# Side-chain replacements in a minibinder against the 2-oxoglutarate oxidoreductase delta subunit

The target is the delta subunit of 2-oxoglutarate oxidoreductase from Thermococci.

Target sequence: MANVEVKKDNYLAVGKTEAVEISVDTFLCKGCGICVEMCPRKVFEWSQELSEKGVHYPVPVHADKCVKCKLCELLCPDFAIAVKW

Starting binder sequence: GEMERVLREPFASPAFRRLAERNLGRFERTLERLRRIARERGGASRRLRRYILKHETMIEIFRIVIRYPDDDDAMDLALRKFMDLIDVLENQ

Computed backbone of the complex, before any changes:
Amino acid sequence: MANVEVKKDNYLAVGKTEAVEISVDTFLCKGCGICVEMCPRKVFEWSQELSEKGVHYPVPVHADKCVKCKLCELLCPDFAIAVKW
Amino acid sequence: GEMERVLREPFASPAFRRLAERNLGRFERTLERLRRIARERGGASRRLRRYILKHETMIEIFRIVIRYPDDDDAMDLALRKFMDLIDVLENQ
Repeated sequence: MANVEVKKDNYLAVGKTEAVEISVDTFLCKGCGICVEMCPRKVFEWSQELSEKGVHYPVPVHADKCVKCKLCELLCPDFAIAVKW
Repeated sequence: GEMERVLREPFASPAFRRLAERNLGRFERTLERLRRIARERGGASRRLRRYILKHETMIEIFRIVIRYPDDDDAMDLALRKFMDLIDVLENQ
């Protein structure tokens, strides 16, 4: 099955497969929850830790379920999410 | 296609409509700031033009789902606008 590499570096939370890379900028993210709620494939889970903004942030732990719809990227009011392939 | 099928349920949901209601104003204010930056600089970089297009399109989508919450034709229009946006951003 598809392997998901999850990294948290330099205030980024990244979920990566051979097919897609999803990043969350934890400096920009304000923890509003839109992406977690609206992702039709439930790619994101909340972090266990707080960011420097004092909020839990979305982590794309299920990037293998992503269908590249960009809903999360286009809905994010803080421009914190990028989906690349 | 598969993406359109996956997006139909969320776009038709009460949750998406509530999100649109809560965020329309913020998107409108952000669009005005982006357009102001472009005017002040005498034009827009490619990145700025893409952000402008993103906001213009999402505002249209938000207005559709707010005004026509249970209209299948309106949901089809919103989905088409979203899919067209993705196509432009990925290929142009």

The structures here are computed, and every statement about binding is inferred from them rather than measured.

1. We begin by changing phenylalanine 16 to histidine in helix 2 of the starting binder, where the ring rests on the target's Met38 and Leu75. For this variant, predicted affinity declines sharply. The binder has no reliable placement, so there are no new contacts to read, but a polar ring probably suits this greasy patch poorly. Phe16 stays.

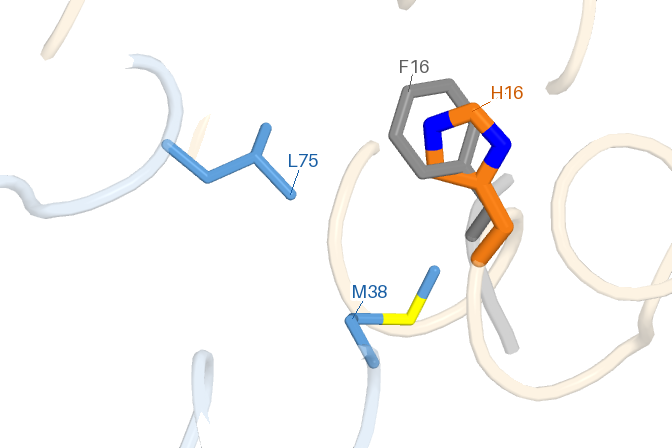
Phenylalanine 16 to histidine, with the old side chain in gray, the new one in orange, and target Met38 and Leu75 in blue. These views use one predicted model apiece and draw its polar contacts as dashes; some don't hold up in repeat predictions, and the text doesn't count them.

2. Changing phenylalanine 27 to alanine removes a helix 2 ring that only grazes target Leu74 and Leu75. Modelled engagement of the target wanes, and Phe27 stays. Alanine makes no consistent contact, and binder Arg26 loses its hydrogen bond to the backbone of target Pro77. The ring may brace this part of the binder.

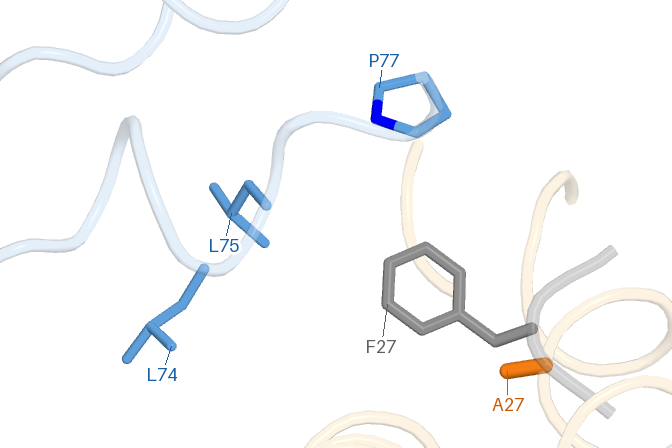
Phenylalanine 27 to alanine, with target Leu74, Leu75 and Pro77.

3. In helix 4, phenylalanine 82 to tryptophan enlarges a ring lying against target Leu71 and Leu74. The replacement preserves predicted binding and is not carried forward. Tryptophan keeps both leucines and hydrogen-bonds to the backbone of target Cys69, but lost contacts from binder Phe11, Arg26 and His55 may offset that gain.

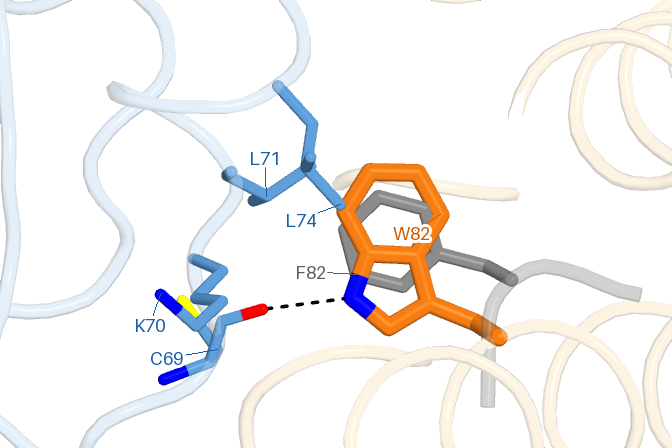
Phenylalanine 82 to tryptophan, with target Cys69, Lys70, Leu71 and Leu74.

4. Phenylalanine 62 to tryptophan alters a helix 3 contact with target Leu75. Computed affinity declines, so Phe62 remains. Tryptophan touches the same leucine, and the contacts do not explain the loss.

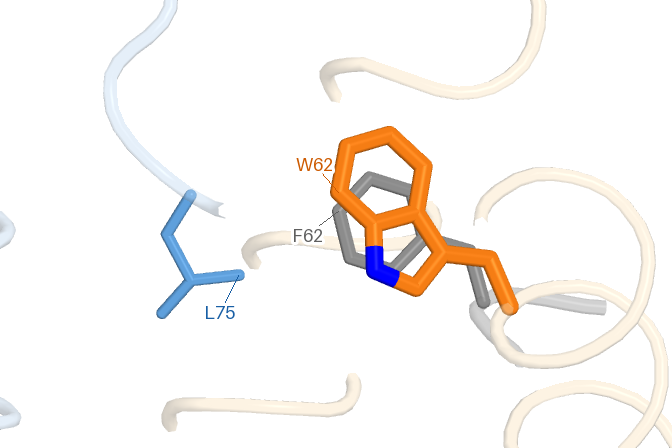
Phenylalanine 62 to tryptophan, with target Leu75.

5. Tyrosine 51 to methionine replaces a helix 3 ring that leans on target Phe79. Predicted engagement persists essentially unchanged, and Tyr51 is retained. Methionine also reaches Phe79, suggesting that this contact needs nonpolar surface but not necessarily a ring. Binder Arg26 again loses its bond to target Pro77, apparently at little cost.

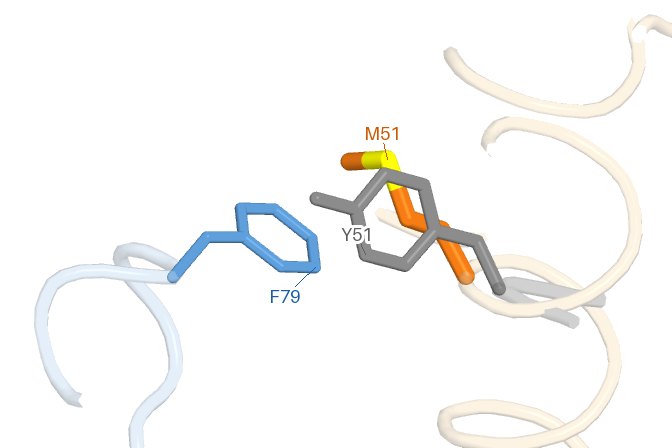
Tyrosine 51 to methionine, with target Phe79.

6. Next is lysine 54 to tyrosine, also in helix 3. The lysine lies along target Leu74 and hydrogen-bonds to the backbone of target Glu73. This replacement greatly loosens predicted binding and is dropped. No dependable pose emerges; plausibly a rigid ring cannot stand in for a flexible chain that delivers an amine to a backbone carbonyl.

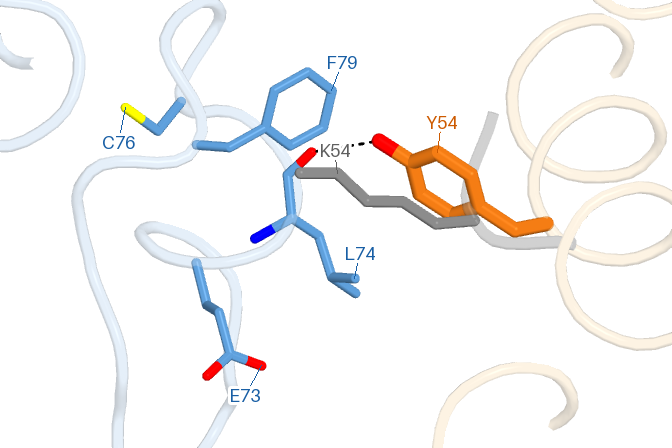
Lysine 54 to tyrosine, with target Glu73, Leu74, Cys76 and Phe79.

7. Threonine 30 to isoleucine changes a helix 2 residue that just brushes target Phe79. Predicted affinity holds steady, and Thr30 stays. Isoleucine sits more fully against the ring, but extra nonpolar contact here seems to buy little.

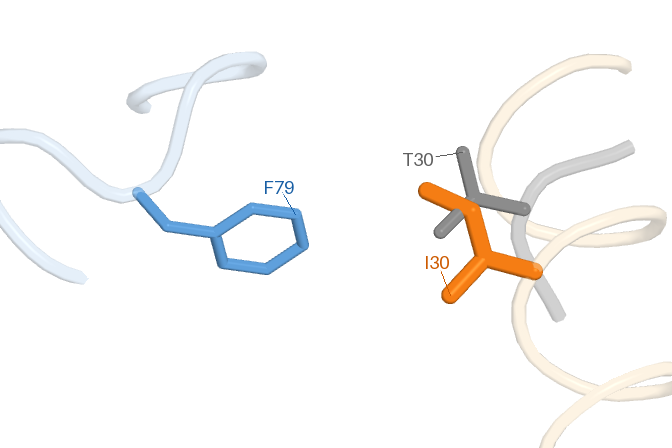
Threonine 30 to isoleucine, with target Phe79.

8. In helix 1, leucine 7 to tryptophan adds bulk where the leucine meets target Cys69 and Leu71. Modelled engagement weakens, so Leu7 remains. Tryptophan touches Cys69 and bonds to its backbone but gives up Leu71. Contacts shift elsewhere too, with binder Leu19 leaving target Leu75, as though the large ring reseats the binder.

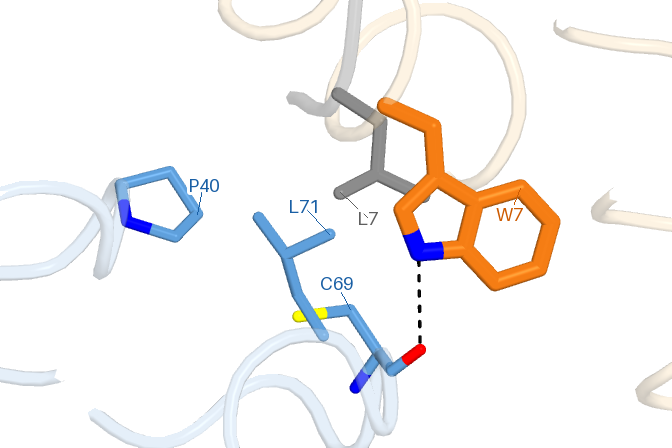
Leucine 7 to tryptophan, with target Pro40, Cys69 and Leu71.

9. Phenylalanine 27 to glycine removes the whole side chain that skims target Leu74 and Leu75. The replacement loosens predicted binding and is set aside. Like alanine, glycine makes no lasting contact, and binder Arg26 loses its backbone bond. Missing bulk is the likely common cause, and glycine also tends to destabilize helices.

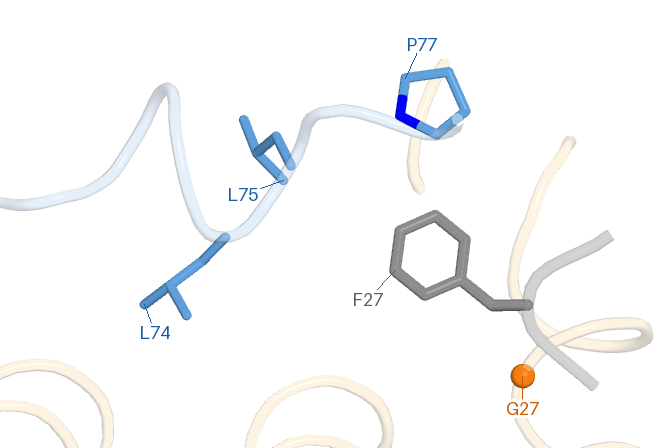
Phenylalanine 27 to glycine, with target Leu74, Leu75 and Pro77.

10. Arginine 22 to tyrosine changes a helix 2 residue with no regular partner on the target. Expected affinity declines, and Arg22 stays. Tyrosine finds no partner either, while binder Ile86 leaves target Cys69 and binder Arg26 loses its backbone bond. Removing positive charge near target Glu37 may matter, though these contacts do not establish it.

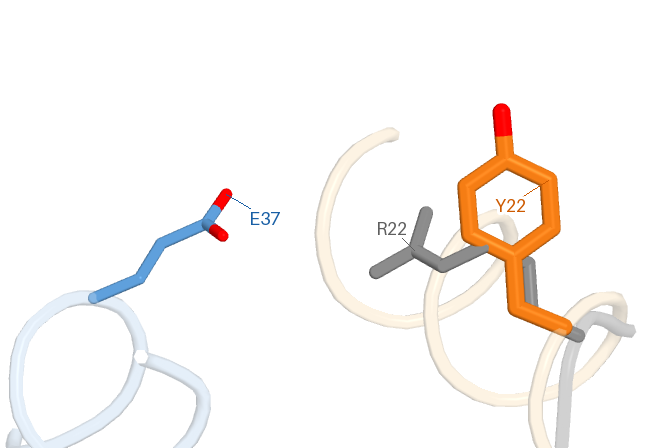
Arginine 22 to tyrosine, with target Glu37.

11. Leucine 19 to methionine alters the helix 2 residue nestled against target Ile34, Met38 and Leu75. Predicted engagement intensifies greatly, and this becomes the best design so far. Methionine has the same partners, but binder Arg22 now forms a salt bridge with target Glu37, and binder Lys54 reaches target Phe79 and bonds to the backbone of target Cys76. Some contacts from binder Arg26, Ile86 and Glu90 lapse. The flexible, unbranched chain probably lets the surrounding interface settle more favorably.

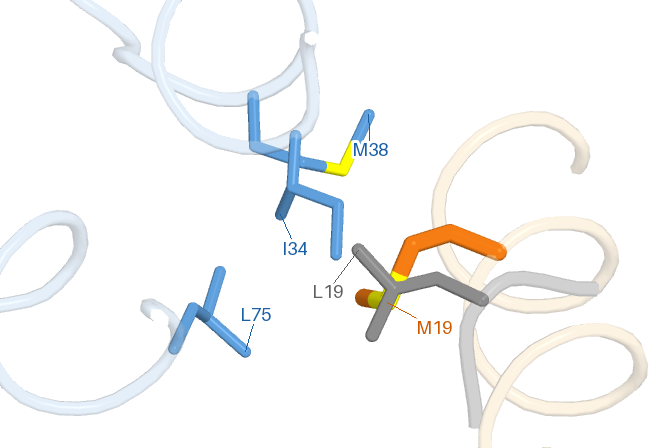
Leucine 19 to methionine, with target Ile34, Met38 and Leu75.

12. With Met19 in place, phenylalanine 27 to asparagine replaces a ring that now rests on target Leu75. Built into the best design so far, the replacement loosens predicted binding and is discarded. Asparagine has no stable contact, and the bridge from binder Arg22 to target Glu37 disappears. Alanine, glycine and asparagine together suggest a need for nonpolar bulk here.

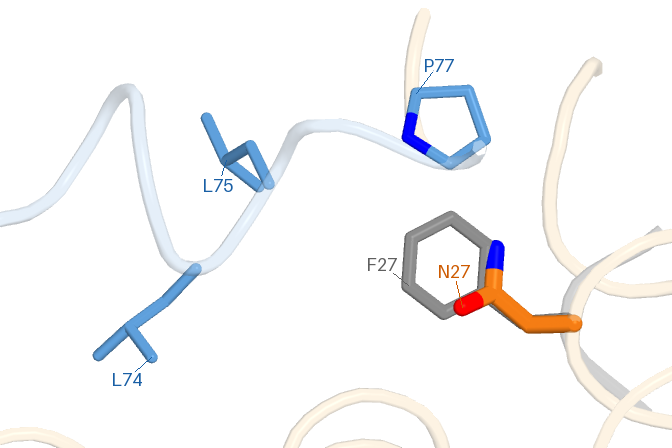
Phenylalanine 27 to asparagine, with target Leu74, Leu75 and Pro77.

13. Methionine 58 to valine shortens a helix 3 side chain spanning target Leu74 and Leu75. Computed affinity holds steady, and Met58 is retained. Valine reaches only Leu75, which binder Phe16 and Met19 no longer touch. The patch seems to tolerate some reshuffling among nonpolar partners.

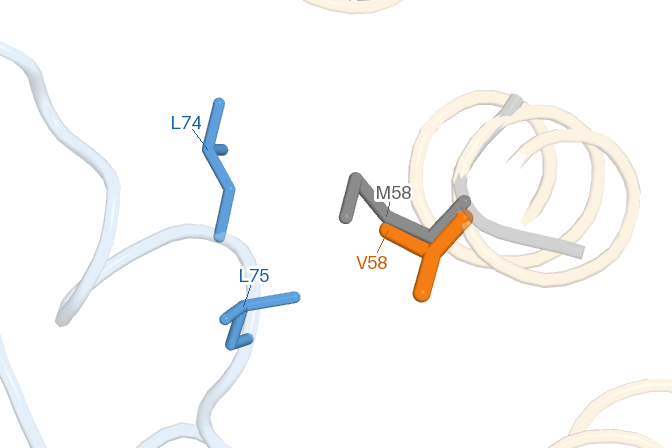
Methionine 58 to valine, with target Leu74 and Leu75.

14. Alanine 15 to glutamate puts a charge on helix 2 where the alanine scarcely reaches target Glu37 and Met38. Modelled engagement is about the same, and Ala15 stays. Glutamate remains just as peripheral, which may be why it is tolerated near another acid. Binder Arg26 loses its salt bridge with target Asp78 but also escapes the like charge of target Lys30.

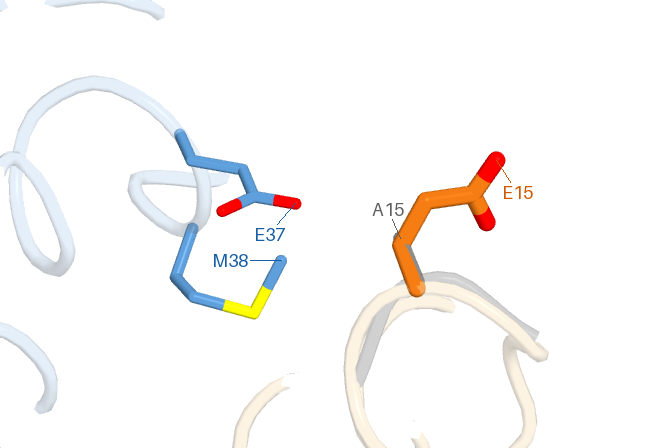
Alanine 15 to glutamate, with target Glu37 and Met38.

15. Phenylalanine 82 to histidine revisits the helix 4 ring on target Leu71 and Leu74. The replacement tightens predicted binding and joins Met19 in the best design so far. Histidine gives up Leu74, keeps Leu71 and hydrogen-bonds to the backbone of target Cys69, which binder Ile86 touches again. Tryptophan made that bond without benefit in the starting design, so the advantage may lie in making it with a compact ring.

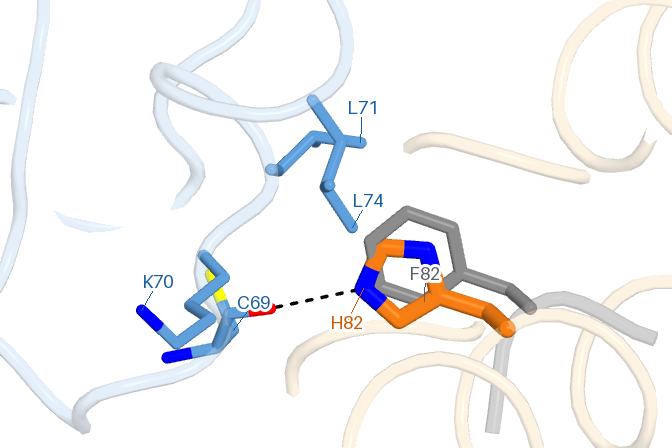
Phenylalanine 82 to histidine, with target Cys69, Lys70, Leu71 and Leu74.

16. In helix 1, proline 10 to arginine replaces a residue sitting against target Pro40 and Leu71. Predicted affinity improves, and Arg10 is carried forward with Met19 and His82. Arginine trades those contacts for target Met38, lying along it and hydrogen-bonding to its backbone. A long chain with a donor at its tip seems well matched to the carbonyl at the end of this target helix.

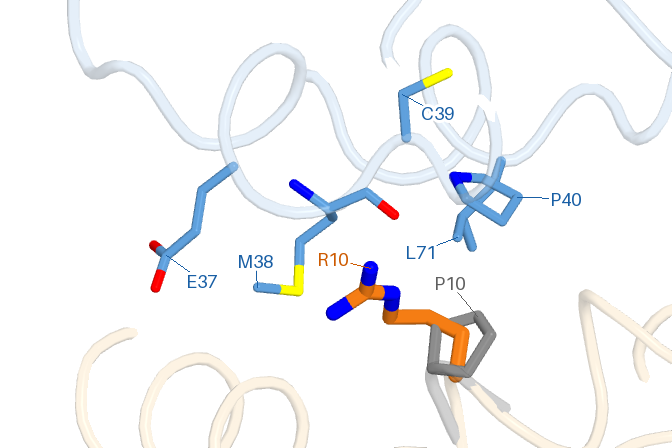
Proline 10 to arginine, with target Met38, Pro40 and Leu71 among the residues drawn.

17. Leucine 85 to phenylalanine enlarges a helix 4 contact with target Leu74. Modelled engagement wanes, so Leu85 stays. The ring still meets Leu74, but binder Lys54 exchanges its backbone bond to target Glu73 for one to Leu74, and binder Phe27 slides from target Leu75 to Pro77. The added bulk probably pushes its neighbors into a poorer arrangement.

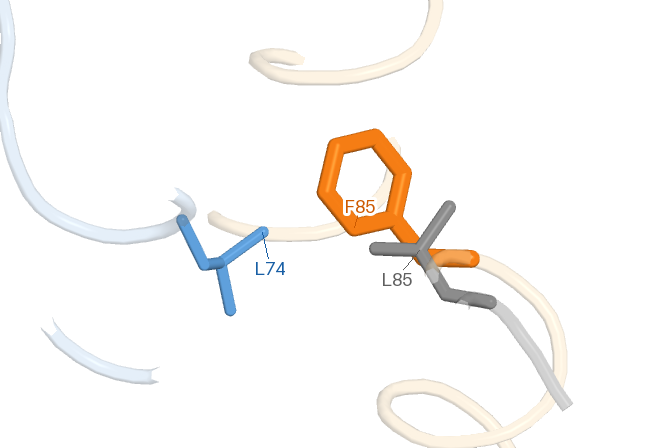
Leucine 85 to phenylalanine, with target Leu74.

18. Arginine 10 to phenylalanine changes the helix 1 side chain that touches target Met38 and bonds to its backbone. The replacement greatly loosens predicted binding, and Arg10 remains. Phenylalanine contacts target Met38 and Pro40, but its ring cannot donate a hydrogen bond. Losing that bond and the charge, while adding rigid bulk, likely accounts for the drop.

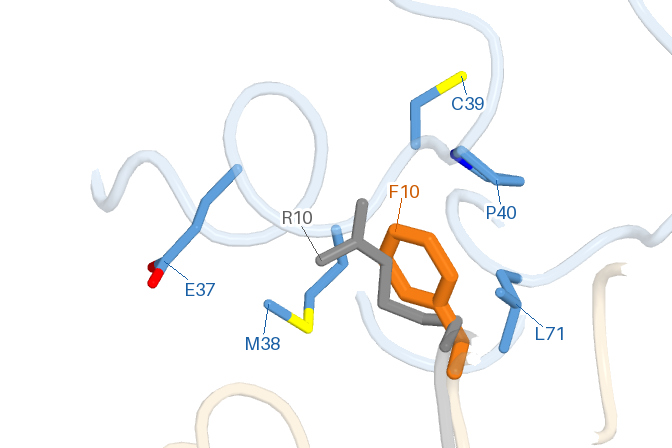
Arginine 10 to phenylalanine, with target Glu37, Met38 and Pro40 among the residues drawn.

19. Leucine 7 to valine trims the helix 1 residue against target Cys69 and Leu71. Predicted affinity holds steady, and Leu7 is retained. Valine keeps Cys69 and lets go of Leu71. Since tryptophan also lost Leu71, its earlier penalty more likely came from bulk than from that missing contact.

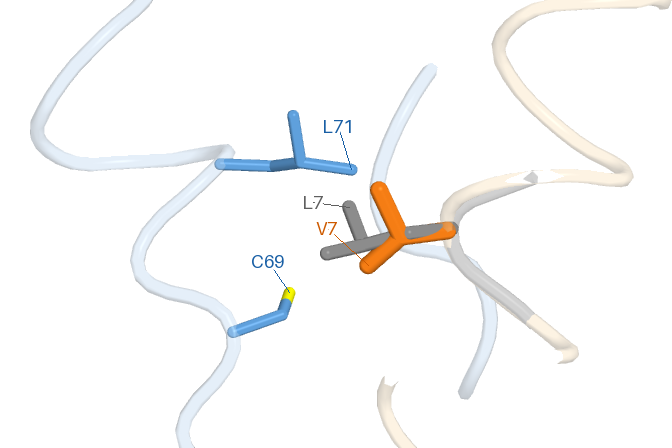
Leucine 7 to valine, with target Cys69 and Leu71.

The best design overall is variant 16, which combines leucine 19 to methionine, phenylalanine 82 to histidine and proline 10 to arginine. It is predicted to bind far better than the starting design, and its interface is modelled with confidence.

Final binder sequence: GEMERVLRERFASPAFRRMAERNLGRFERTLERLRRIARERGGASRRLRRYILKHETMIEIFRIVIRYPDDDDAMDLALRKHMDLIDVLENQ

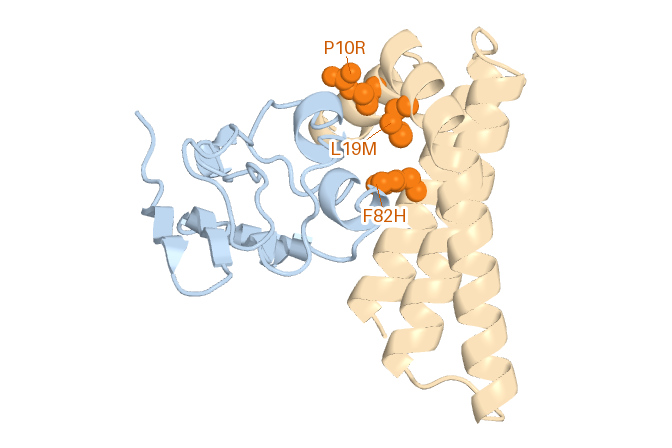
The whole final complex, with the target in pale blue, the binder in pale orange, and side chains that differ from the start as orange spheres.

Against this target, the predictions favor nonpolar cover over its Ile34, Met38, Leu74 and Leu75. The binder supplies it with phenylalanines at 16, 27 and 62, leucine at 85, methionine or valine at 58, and methionine in strong preference to leucine at 19. Around that core, they favor side chains that hydrogen-bond to the target's backbone: a long Arg10 to target Met38, a flexible Lys54 to target Glu73 and Cys76, and a compact His82 to target Cys69. Binder Arg22, opposite target Glu37, also appears worth keeping.

There is some latitude in the binder, since valine at 7, glutamate at 15, isoleucine at 30 and methionine at 51 each leave predicted binding much the same. The predictions disfavor a polar ring at 16, small or polar residues at 27, aromatic replacements for the basic residues at 10, 22 and 54, and added bulk at 7, 62 and 85.